# Minibinder mutations against a DUF1579 domain-containing protein

The target is a DUF1579 domain-containing protein from Usitatibacter rugosus.

Target sequence: MERTASMARGSRLSLATRWAACAVLTWVAGCERPAAPVPNAAATGEWRTFEGSWSATGTRQFVDLGPDRRVSTFRLTGSLLLSGEKRLGVGFRAQVMGLSDPRTGMVGRCVWTDERGDQIYSELKGDAVGSGTRIEGTIVGGSGRYTGVTGDYTFRWQSVVDSENDEVSGRVVDLKGRVRTGLVAQAGKVNP

Starting binder sequence: MTDKQLKNQVLFLLLWNDDEFYEEYFEDYFEKNKLTKKQKELVIELAKKEGEDVEIFKRVLEGV

Folding the sequences together gives this model.
Amino acid sequence: MERTASMARGSRLSLATRWAACAVLTWVAGCERPAAPVPNAAATGEWRTFEGSWSATGTRQFVDLGPDRRVSTFRLTGSLLLSGEKRLGVGFRAQVMGLSDPRTGMVGRCVWTDERGDQIYSELKGDAVGSGTRIEGTIVGGSGRYTGVTGDYTFRWQSVVDSENDEVSGRVVDLKGRVRTGLVAQAGKVNP
Amino acid sequence: MTDKQLKNQVLFLLLWNDDEFYEEYFEDYFEKNKLTKKQKELVIELAKKEGEDVEIFKRVLEGV
Repeated sequence: MERTASMARGSRLSLATRWAACAVLTWVAGCERPAAPVPNAAATGEWRTFEGSWSATGTRQFVDLGPDRRVSTFRLTGSLLLSGEKRLGVGFRAQVMGLSDPRTGMVGRCVWTDERGDQIYSELKGDAVGSGTRIEGTIVGGSGRYTGVTGDYTFRWQSVVDSENDEVSGRVVDLKGRVRTGLVAQAGKVNP
Repeated sequence: MTDKQLKNQVLFLLLWNDDEFYEEYFEDYFEKNKLTKKQKELVIELAKKEGEDVEIFKRVLEGV
């Protein structure tokens, strides 16, 4: 083995390399405590969770596509209280329109309007509606203080009044969801 | 960032915030979103109007 061969793989590299590896590990441990709470996610678009109570009443119309396929359209209004994290406690008036088809499931559109008149917009989907049906909501935006929000939620519908005529009322159970603002995320990292 | 966008974002963050990390969350937000002097005054006035602890916001905005 040549003394010239000691140039790169010699004791210089062995100690510096091990120190550099320790420095890399120390870098992870020494940089700003990156494992420490980095509230950037909360301020820059981290998911914020919610639960809530929601009840609604309204009307349905039916169309029969044969003896085994009753399609309905529905329009519901109701009250919603979101809760969850320590500060969250905001009420909304909710408006829902949609269609339920035993073959293709349920689709809907939903607006939540708070006391300031600020709104959250959602798209709903699920299996055909019946008591206990799980429904998924996709938050697609908002107005005012909810401008740029996105998120998702789930719940089950529990009927209280389900007449064969046009009346319907019920309660949402197991409402759970999450939301974030796209403005915070875009201000942090995303360039157009 | 417009003054309207700033107001909307601050109002959203006031709703969905963890009291335990409240100050750090706003400190980070205002570091990443450079505010003009008038916008800093806007945030102080907004915090006062919303019934928040204004001194927290004064501290956070002084640091950015």

All structures and binding outcomes described here are computational predictions, not measurements.

## F12→Y and D28→E

F12, in the binder's first helix, rests against target R48, Y146, V149 and T181, while D28 in the second helix grazes target A43. The mutant scores far below the parent sequence, here the starting binder. It cannot be placed reliably on the target. The added hydroxyl may suit the partly nonpolar site of F12 poorly, although D28→E could contribute.

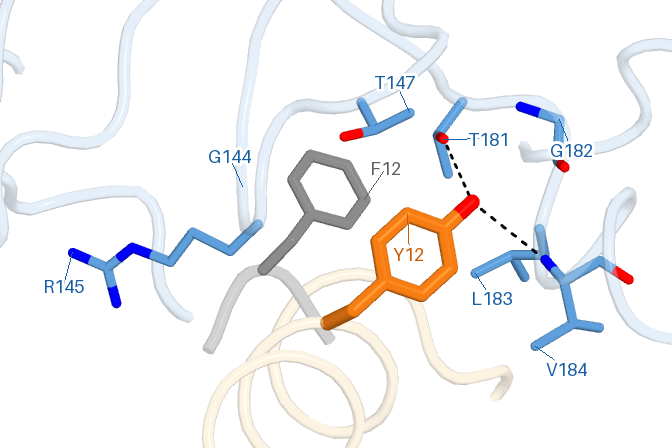
F12→Y near target R145, T147 and T181, with the old side chain gray, the new one orange and target residues blue. These views use one predicted model apiece and draw its polar contacts as dashes; the text follows the consensus of the predictions, so the two can differ.

## L15→Y and E20→F

L15, in the first helix, lies against target R145 and Y146; E20 in the second has no lasting contact. This pair is predicted to weaken binding sharply, and no dependable bound structure emerges. Tyrosine may be too bulky for the space leucine fills.

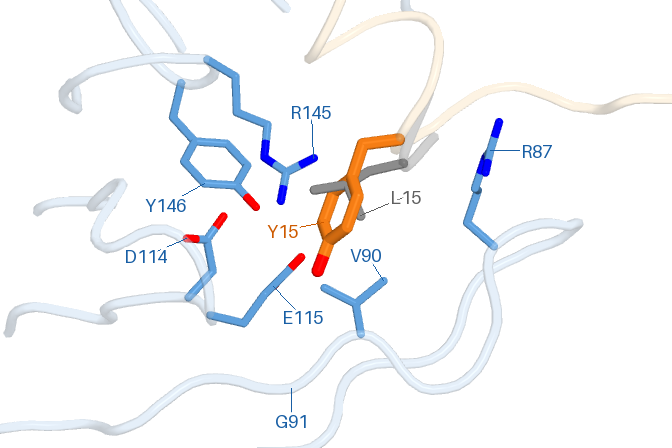
L15→Y beside target V90, R145 and Y146.

## N17→W, Y25→F and N33→D

Binder loop residue N17 brushes target R48, E85 and R87. Y25 in the second helix and N33 in a later loop make no consistent contact. The mutant underperforms badly in silico, and its position on the target is uncertain. A large indole at the polar edge of the interface is one possible cause.

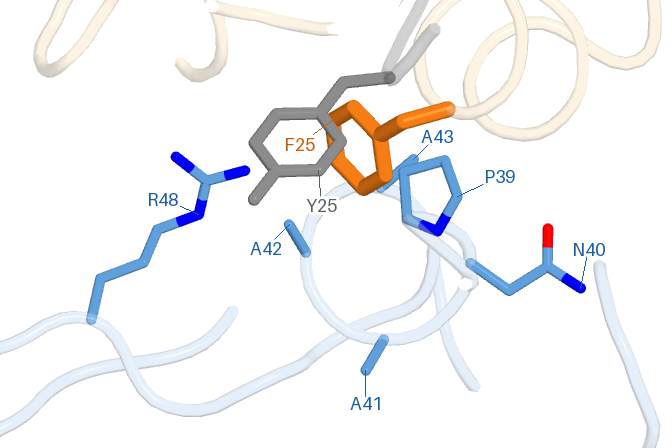
Y25→F, overlaid on the parent pose, near target A42, A43 and R48.

## L14→Q and K32→S

L14, in the first helix, hydrogen-bonds to target R87 through its backbone, and K32 in the second just reaches target A187. The result is a large predicted loss, without a credible complex. Glutamine retains the same backbone groups, so the contacts do not explain it; leucine may instead support the binder's fold.

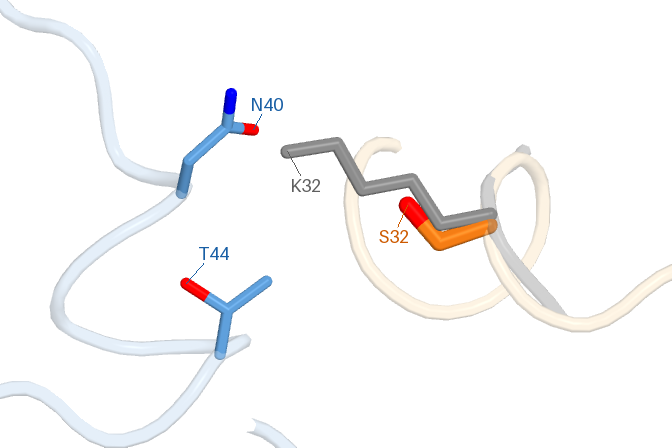
K32→S, overlaid on the parent pose, near target N40 and T44.

## F12→Y and E52→A

F12 sits against target R48, Y146, V149 and T181, and binder loop residue E52 forms a salt bridge with target R87. Predicted affinity falls steeply, and the binding mode is unresolved. Alanine cannot keep the salt bridge, but a second loss involving F12→Y also casts suspicion on the hydroxyl.

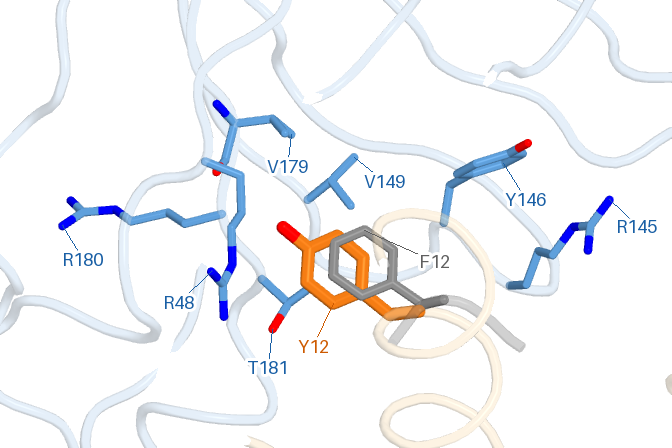
F12→Y among target R48, Y146, V149 and T181.

## L13→D and Y29→K

L13 in the first helix touches target R48 only lightly, and Y29 in the second has no stable contact. The mutant scores well below the parent sequence and finds no convincing placement. Both mutations put charges in place of hydrophobic groups, which may disturb the binder's own helices.

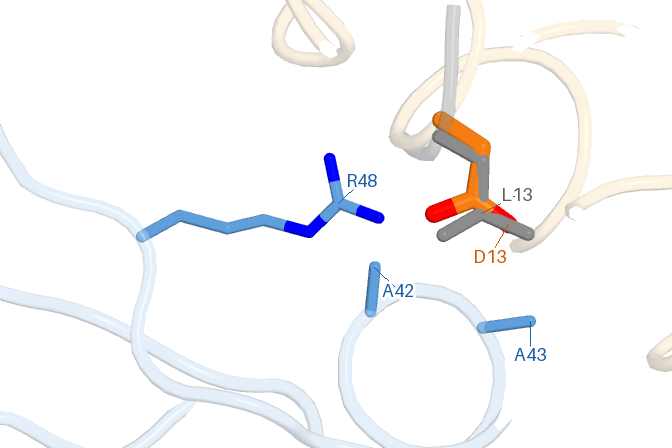
L13→D, overlaid on the parent pose, near target A42, A43 and R48.

## D19→K and Y25→L

In the second helix, D19 lies against target R87 and forms a salt bridge with it, while Y25 has no regular partner. A large predicted loss follows, with no trustworthy pose. Lysine would replace attraction to the arginine with repulsion, a plausible cause, though it is not tested alone.

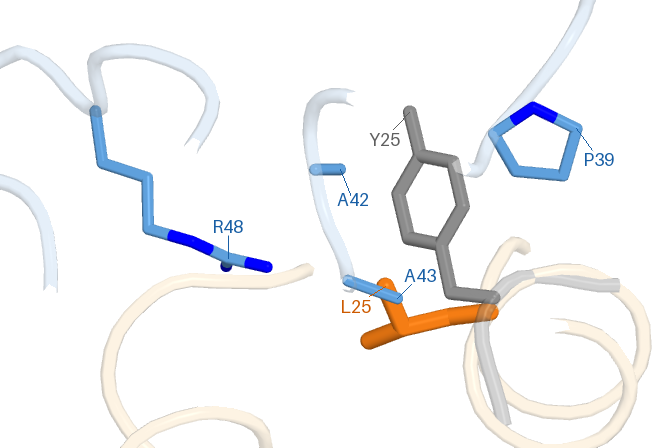
Y25→L, overlaid on the parent pose, near target P39, A43 and R48.

## F21→Y, E24→N and Y25→D

All three residues belong to the binder's second helix, and none touches the target consistently. The mutant outperforms the parent sequence in silico and takes its place.

The pose shifts, and D25 forms a salt bridge with target R48 despite lying near the like charge of target E46. Binder N17 now leans on target R87, while Y21 and N24 have no lasting contacts. The new charge pair is the likeliest source of the gain, but the three mutations are not separated.

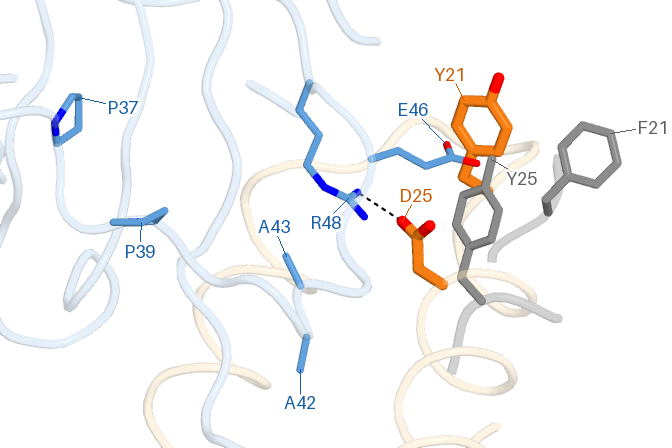
Y25→D and F21→Y near target A43, E46 and R48.

## L15→A, Y21→F and D25→Y

In the new parent sequence, L15 nestles against target L88, V90, R145 and Y146. D25 pairs with target R48, and Y21 has no firm contact. These mutations are predicted to weaken binding greatly, leaving the complex ill-defined. Alanine gives up most of leucine's nonpolar surface and the reversion at 25 removes a charge pair, so both may matter.

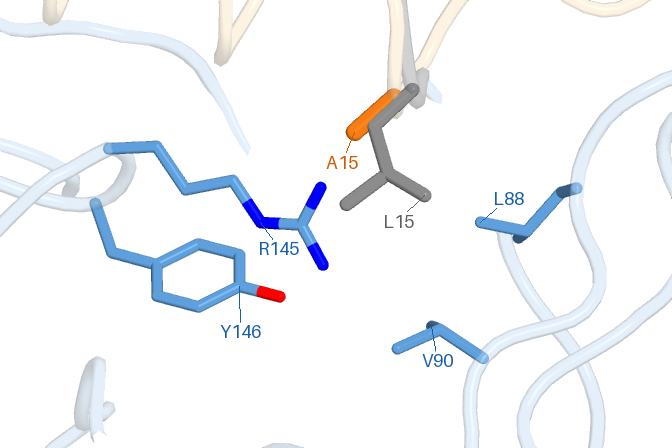
L15→A, overlaid on the parent pose, beside target L88, V90, R145 and Y146.

## Q5→M and L11→E

In the first helix, Q5 rests on target V184 and L11 on target R145. Predicted affinity drops sharply.

E11 does form a salt bridge with target R116, but M5 holds no contact and the pose moves. Binder F12 gains target Y146 and R180, and L15 trades target L88 for R87. Binder W16 loses a hydrogen bond to the backbone of target T49, and N17 no longer leans on target R87. The new salt bridge apparently cannot offset this rearrangement.

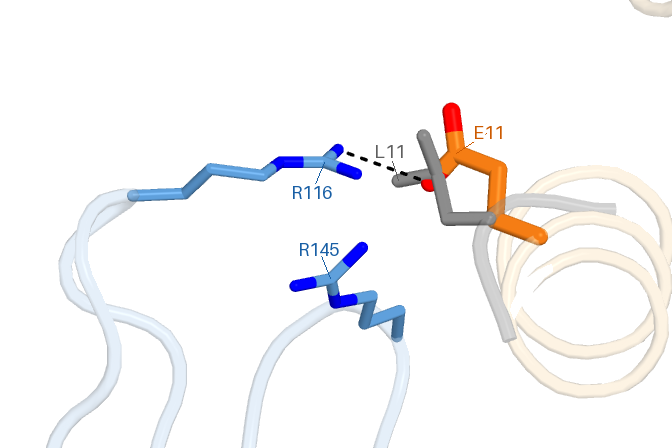
L11→E near target R116 and R145.

## L11→E, L15→S and E50→F

L11 and L15 both contact target R145, with L15 also reaching L88, V90 and Y146. E50, in the third helix, forms a salt bridge with target R116. The mutant falls far short of the parent sequence in silico and has no reliable docking position. It removes both leucines and a charge pair, any of which could be responsible.

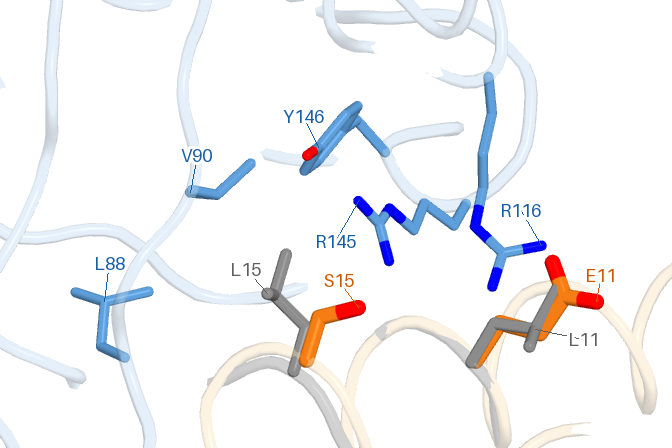
L15→S and L11→E, overlaid on the parent pose, near target L88, R116, R145 and Y146.

## Q5→V, Q9→L and N17→S

In the first helix, Q5 touches target V184 and Q9 hydrogen-bonds to target T181. Loop residue N17 lies against target R87 and hydrogen-bonds to it. The mutant scores below the parent sequence.

In the shifted pose, V5 meets target L183, but L9 and S17 keep only glancing contacts. Binder F12 gains target R180, while W16 loses its hydrogen bonds with target R48 and T49 and its contact with L82. The loss probably reflects fewer polar anchors and a less well seated tryptophan.

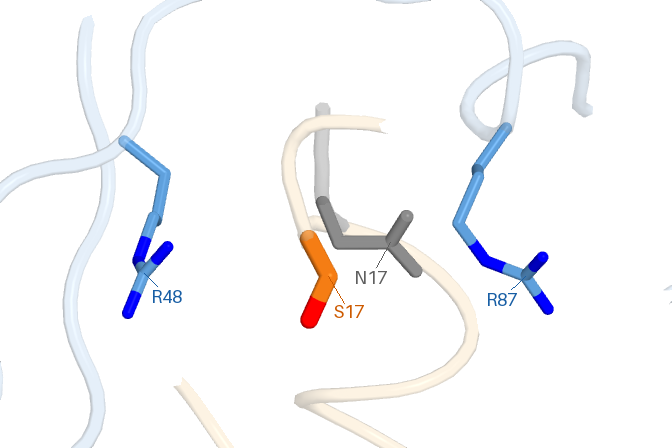
N17→S, with the parent binder overlaid on the new pose, near target R48 and R87.

## Q5→L, L13→Y and L15→P

Along the first helix, Q5 contacts target V184, L13 skims R48, and L15 covers L88, V90, R145 and Y146. The predicted loss is large, and no bound arrangement is well supported. Proline removes the leucine's reach and may distort the backbone just before binder W16, although the other mutations could add to the damage.

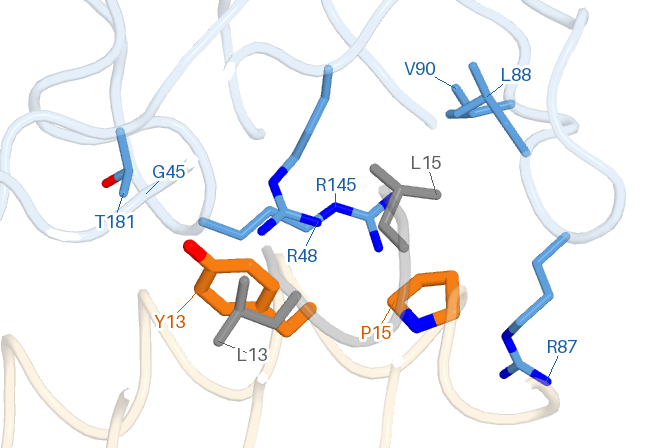
L15→P and L13→Y, overlaid on the parent pose, near target R48, L88, V90 and R145.

## L11→I and L13→A

Binder L11 lies along target R145, and L13 makes marginal contact with target R48. The mutant underperforms by a wide margin in silico, with no clear binding mode. The contacts offer little explanation. Branching near the backbone at 11, or lost bulk at 13, may unsettle the first helix.

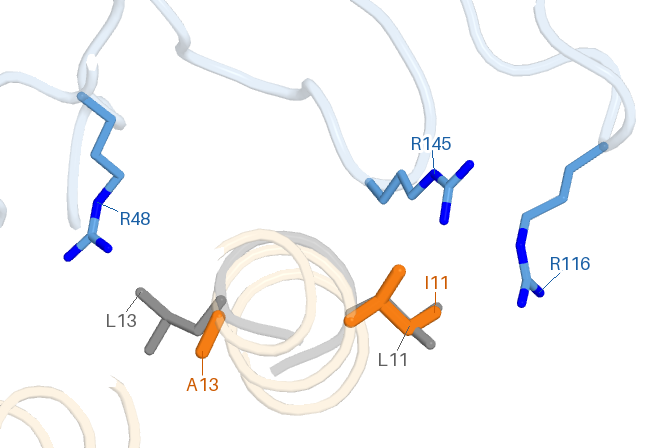
L11→I and L13→A, overlaid on the parent pose, near target R48, R116 and R145.

## Y22→L and K32→M

In the second helix, Y22 rests against target R87 and K32 grazes target T44. Predicted affinity rises substantially, and this mutant becomes the parent sequence.

L22 keeps the R87 contact, while M32 has no persistent partner. As the pose shifts, binder N17 stops leaning on target R87 and forms a backbone-to-backbone hydrogen bond with it. Binder D18 meets target K86, and D25 gains a salt bridge with target R9. The benefit seems indirect: a smaller residue at 22 may let the loop and helix settle better, or removing lysine may help near a basic surface.

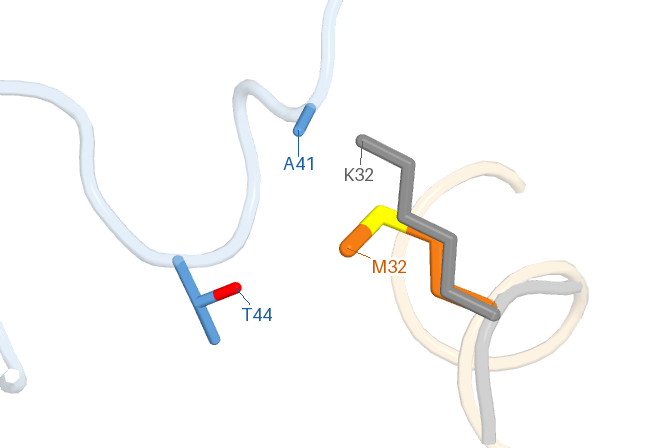
K32→M, with the parent binder overlaid on the new pose, near target A41 and T44.

## N8→D, D19→E and D25→I

N8, in the first helix, contacts target G144 and R145 and hydrogen-bonds to the G144 backbone. D19 forms a salt bridge with target R87, and D25 now pairs with target R9, R12 and R48. The combination is predicted to weaken binding severely.

D8 stays against G144 and R145 but lacks the amide that can donate a hydrogen bond. E19 only brushes R87, and I25 lies on target A42 with no salt bridges. The pose moves, and binder W16 loses its hold on target T49 and I120. New contacts by binder Q9, N17 and D18 apparently do not compensate. Even with its charge retained, position 19 may be sensitive to length.

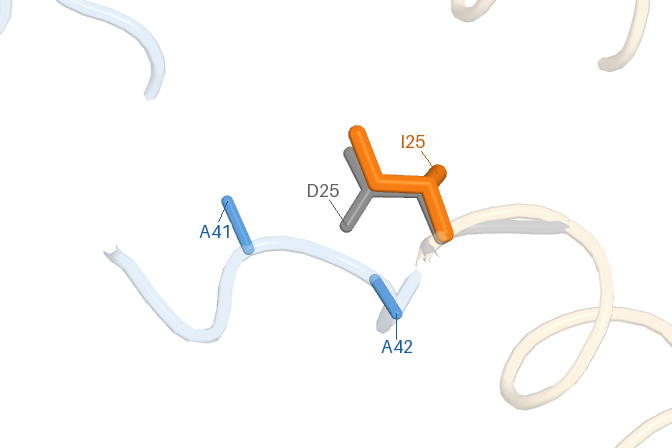
D25→I, with the parent binder overlaid on the new pose, near target A41 and A42.

## L15→N, Y29→F and E31→H

L15 sits against target L88, V90, R145 and Y146. In the second helix, Y29 now touches target T44, while E31 has no sustained contact. The mutant scores far below the parent sequence and cannot be positioned with confidence. A polar amide probably suits the leucine's site poorly. Every replacement of L15 accompanies a large predicted loss, though always alongside other mutations.

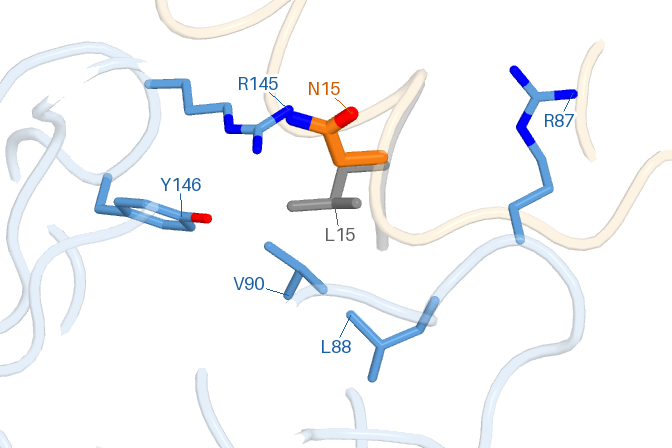
L15→N, overlaid on the parent pose, beside target L88, V90, R145 and Y146.

## Final design and target preferences

The best design carries F21→Y, Y22→L, E24→N, Y25→D and K32→M. It scores far above the starting binder, and its interface is predicted with confidence.

Final binder sequence: MTDKQLKNQVLFLLLWNDDEYLENDFEDYFEMNKLTKKQKELVIELAKKEGEDVEIFKRVLEGV

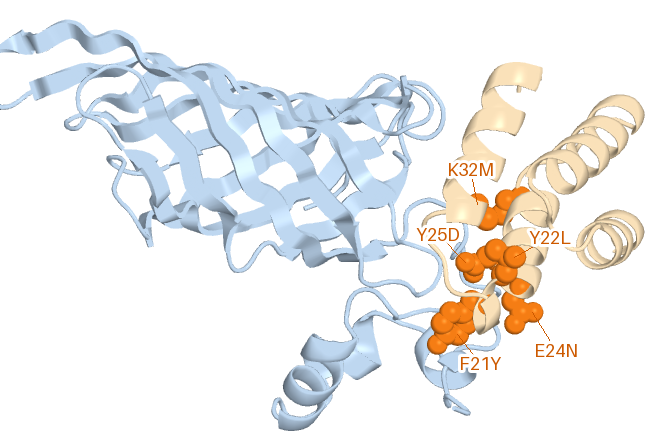
The final complex, with the target pale blue, the binder pale orange and side chains that differ from the start as orange spheres.

The predictions favor a hydrophobic center built from the binder's first helix and the following loop. F12 lies against target R48, V149, V179 and T181, L11 against R145, and L15 against L88, V90, R145 and Y146. W16, never mutated, contacts target R48, F50, L82, L88, I120, Y146 and V179, and hydrogen-bonds with R48 and T49. Amides flank this center, with binder N8 bonding to the target G144 backbone, Q9 touching T181, and N17 pairing with R87 through its backbone.

Around the center, the target's arginines favor acidic partners. Binder D25 pairs with target R9, R12 and R48, D19 and E52 with R87, E50 with R116, and D18 with R3. The second helix also lays Y21 against target A5, S6 and R9, L22 against R87, and Y29 against T44.

Because mutations always come in groups, single-position preferences remain inferences. The predictions argue against tyrosine at 12, replacing the leucines at 11, 13, 14 and 15, removing the hydrogen-bond donor at 8, and giving up aspartate at 19 or 25. They also disfavor adding a salt bridge at the expense of the hydrophobic center.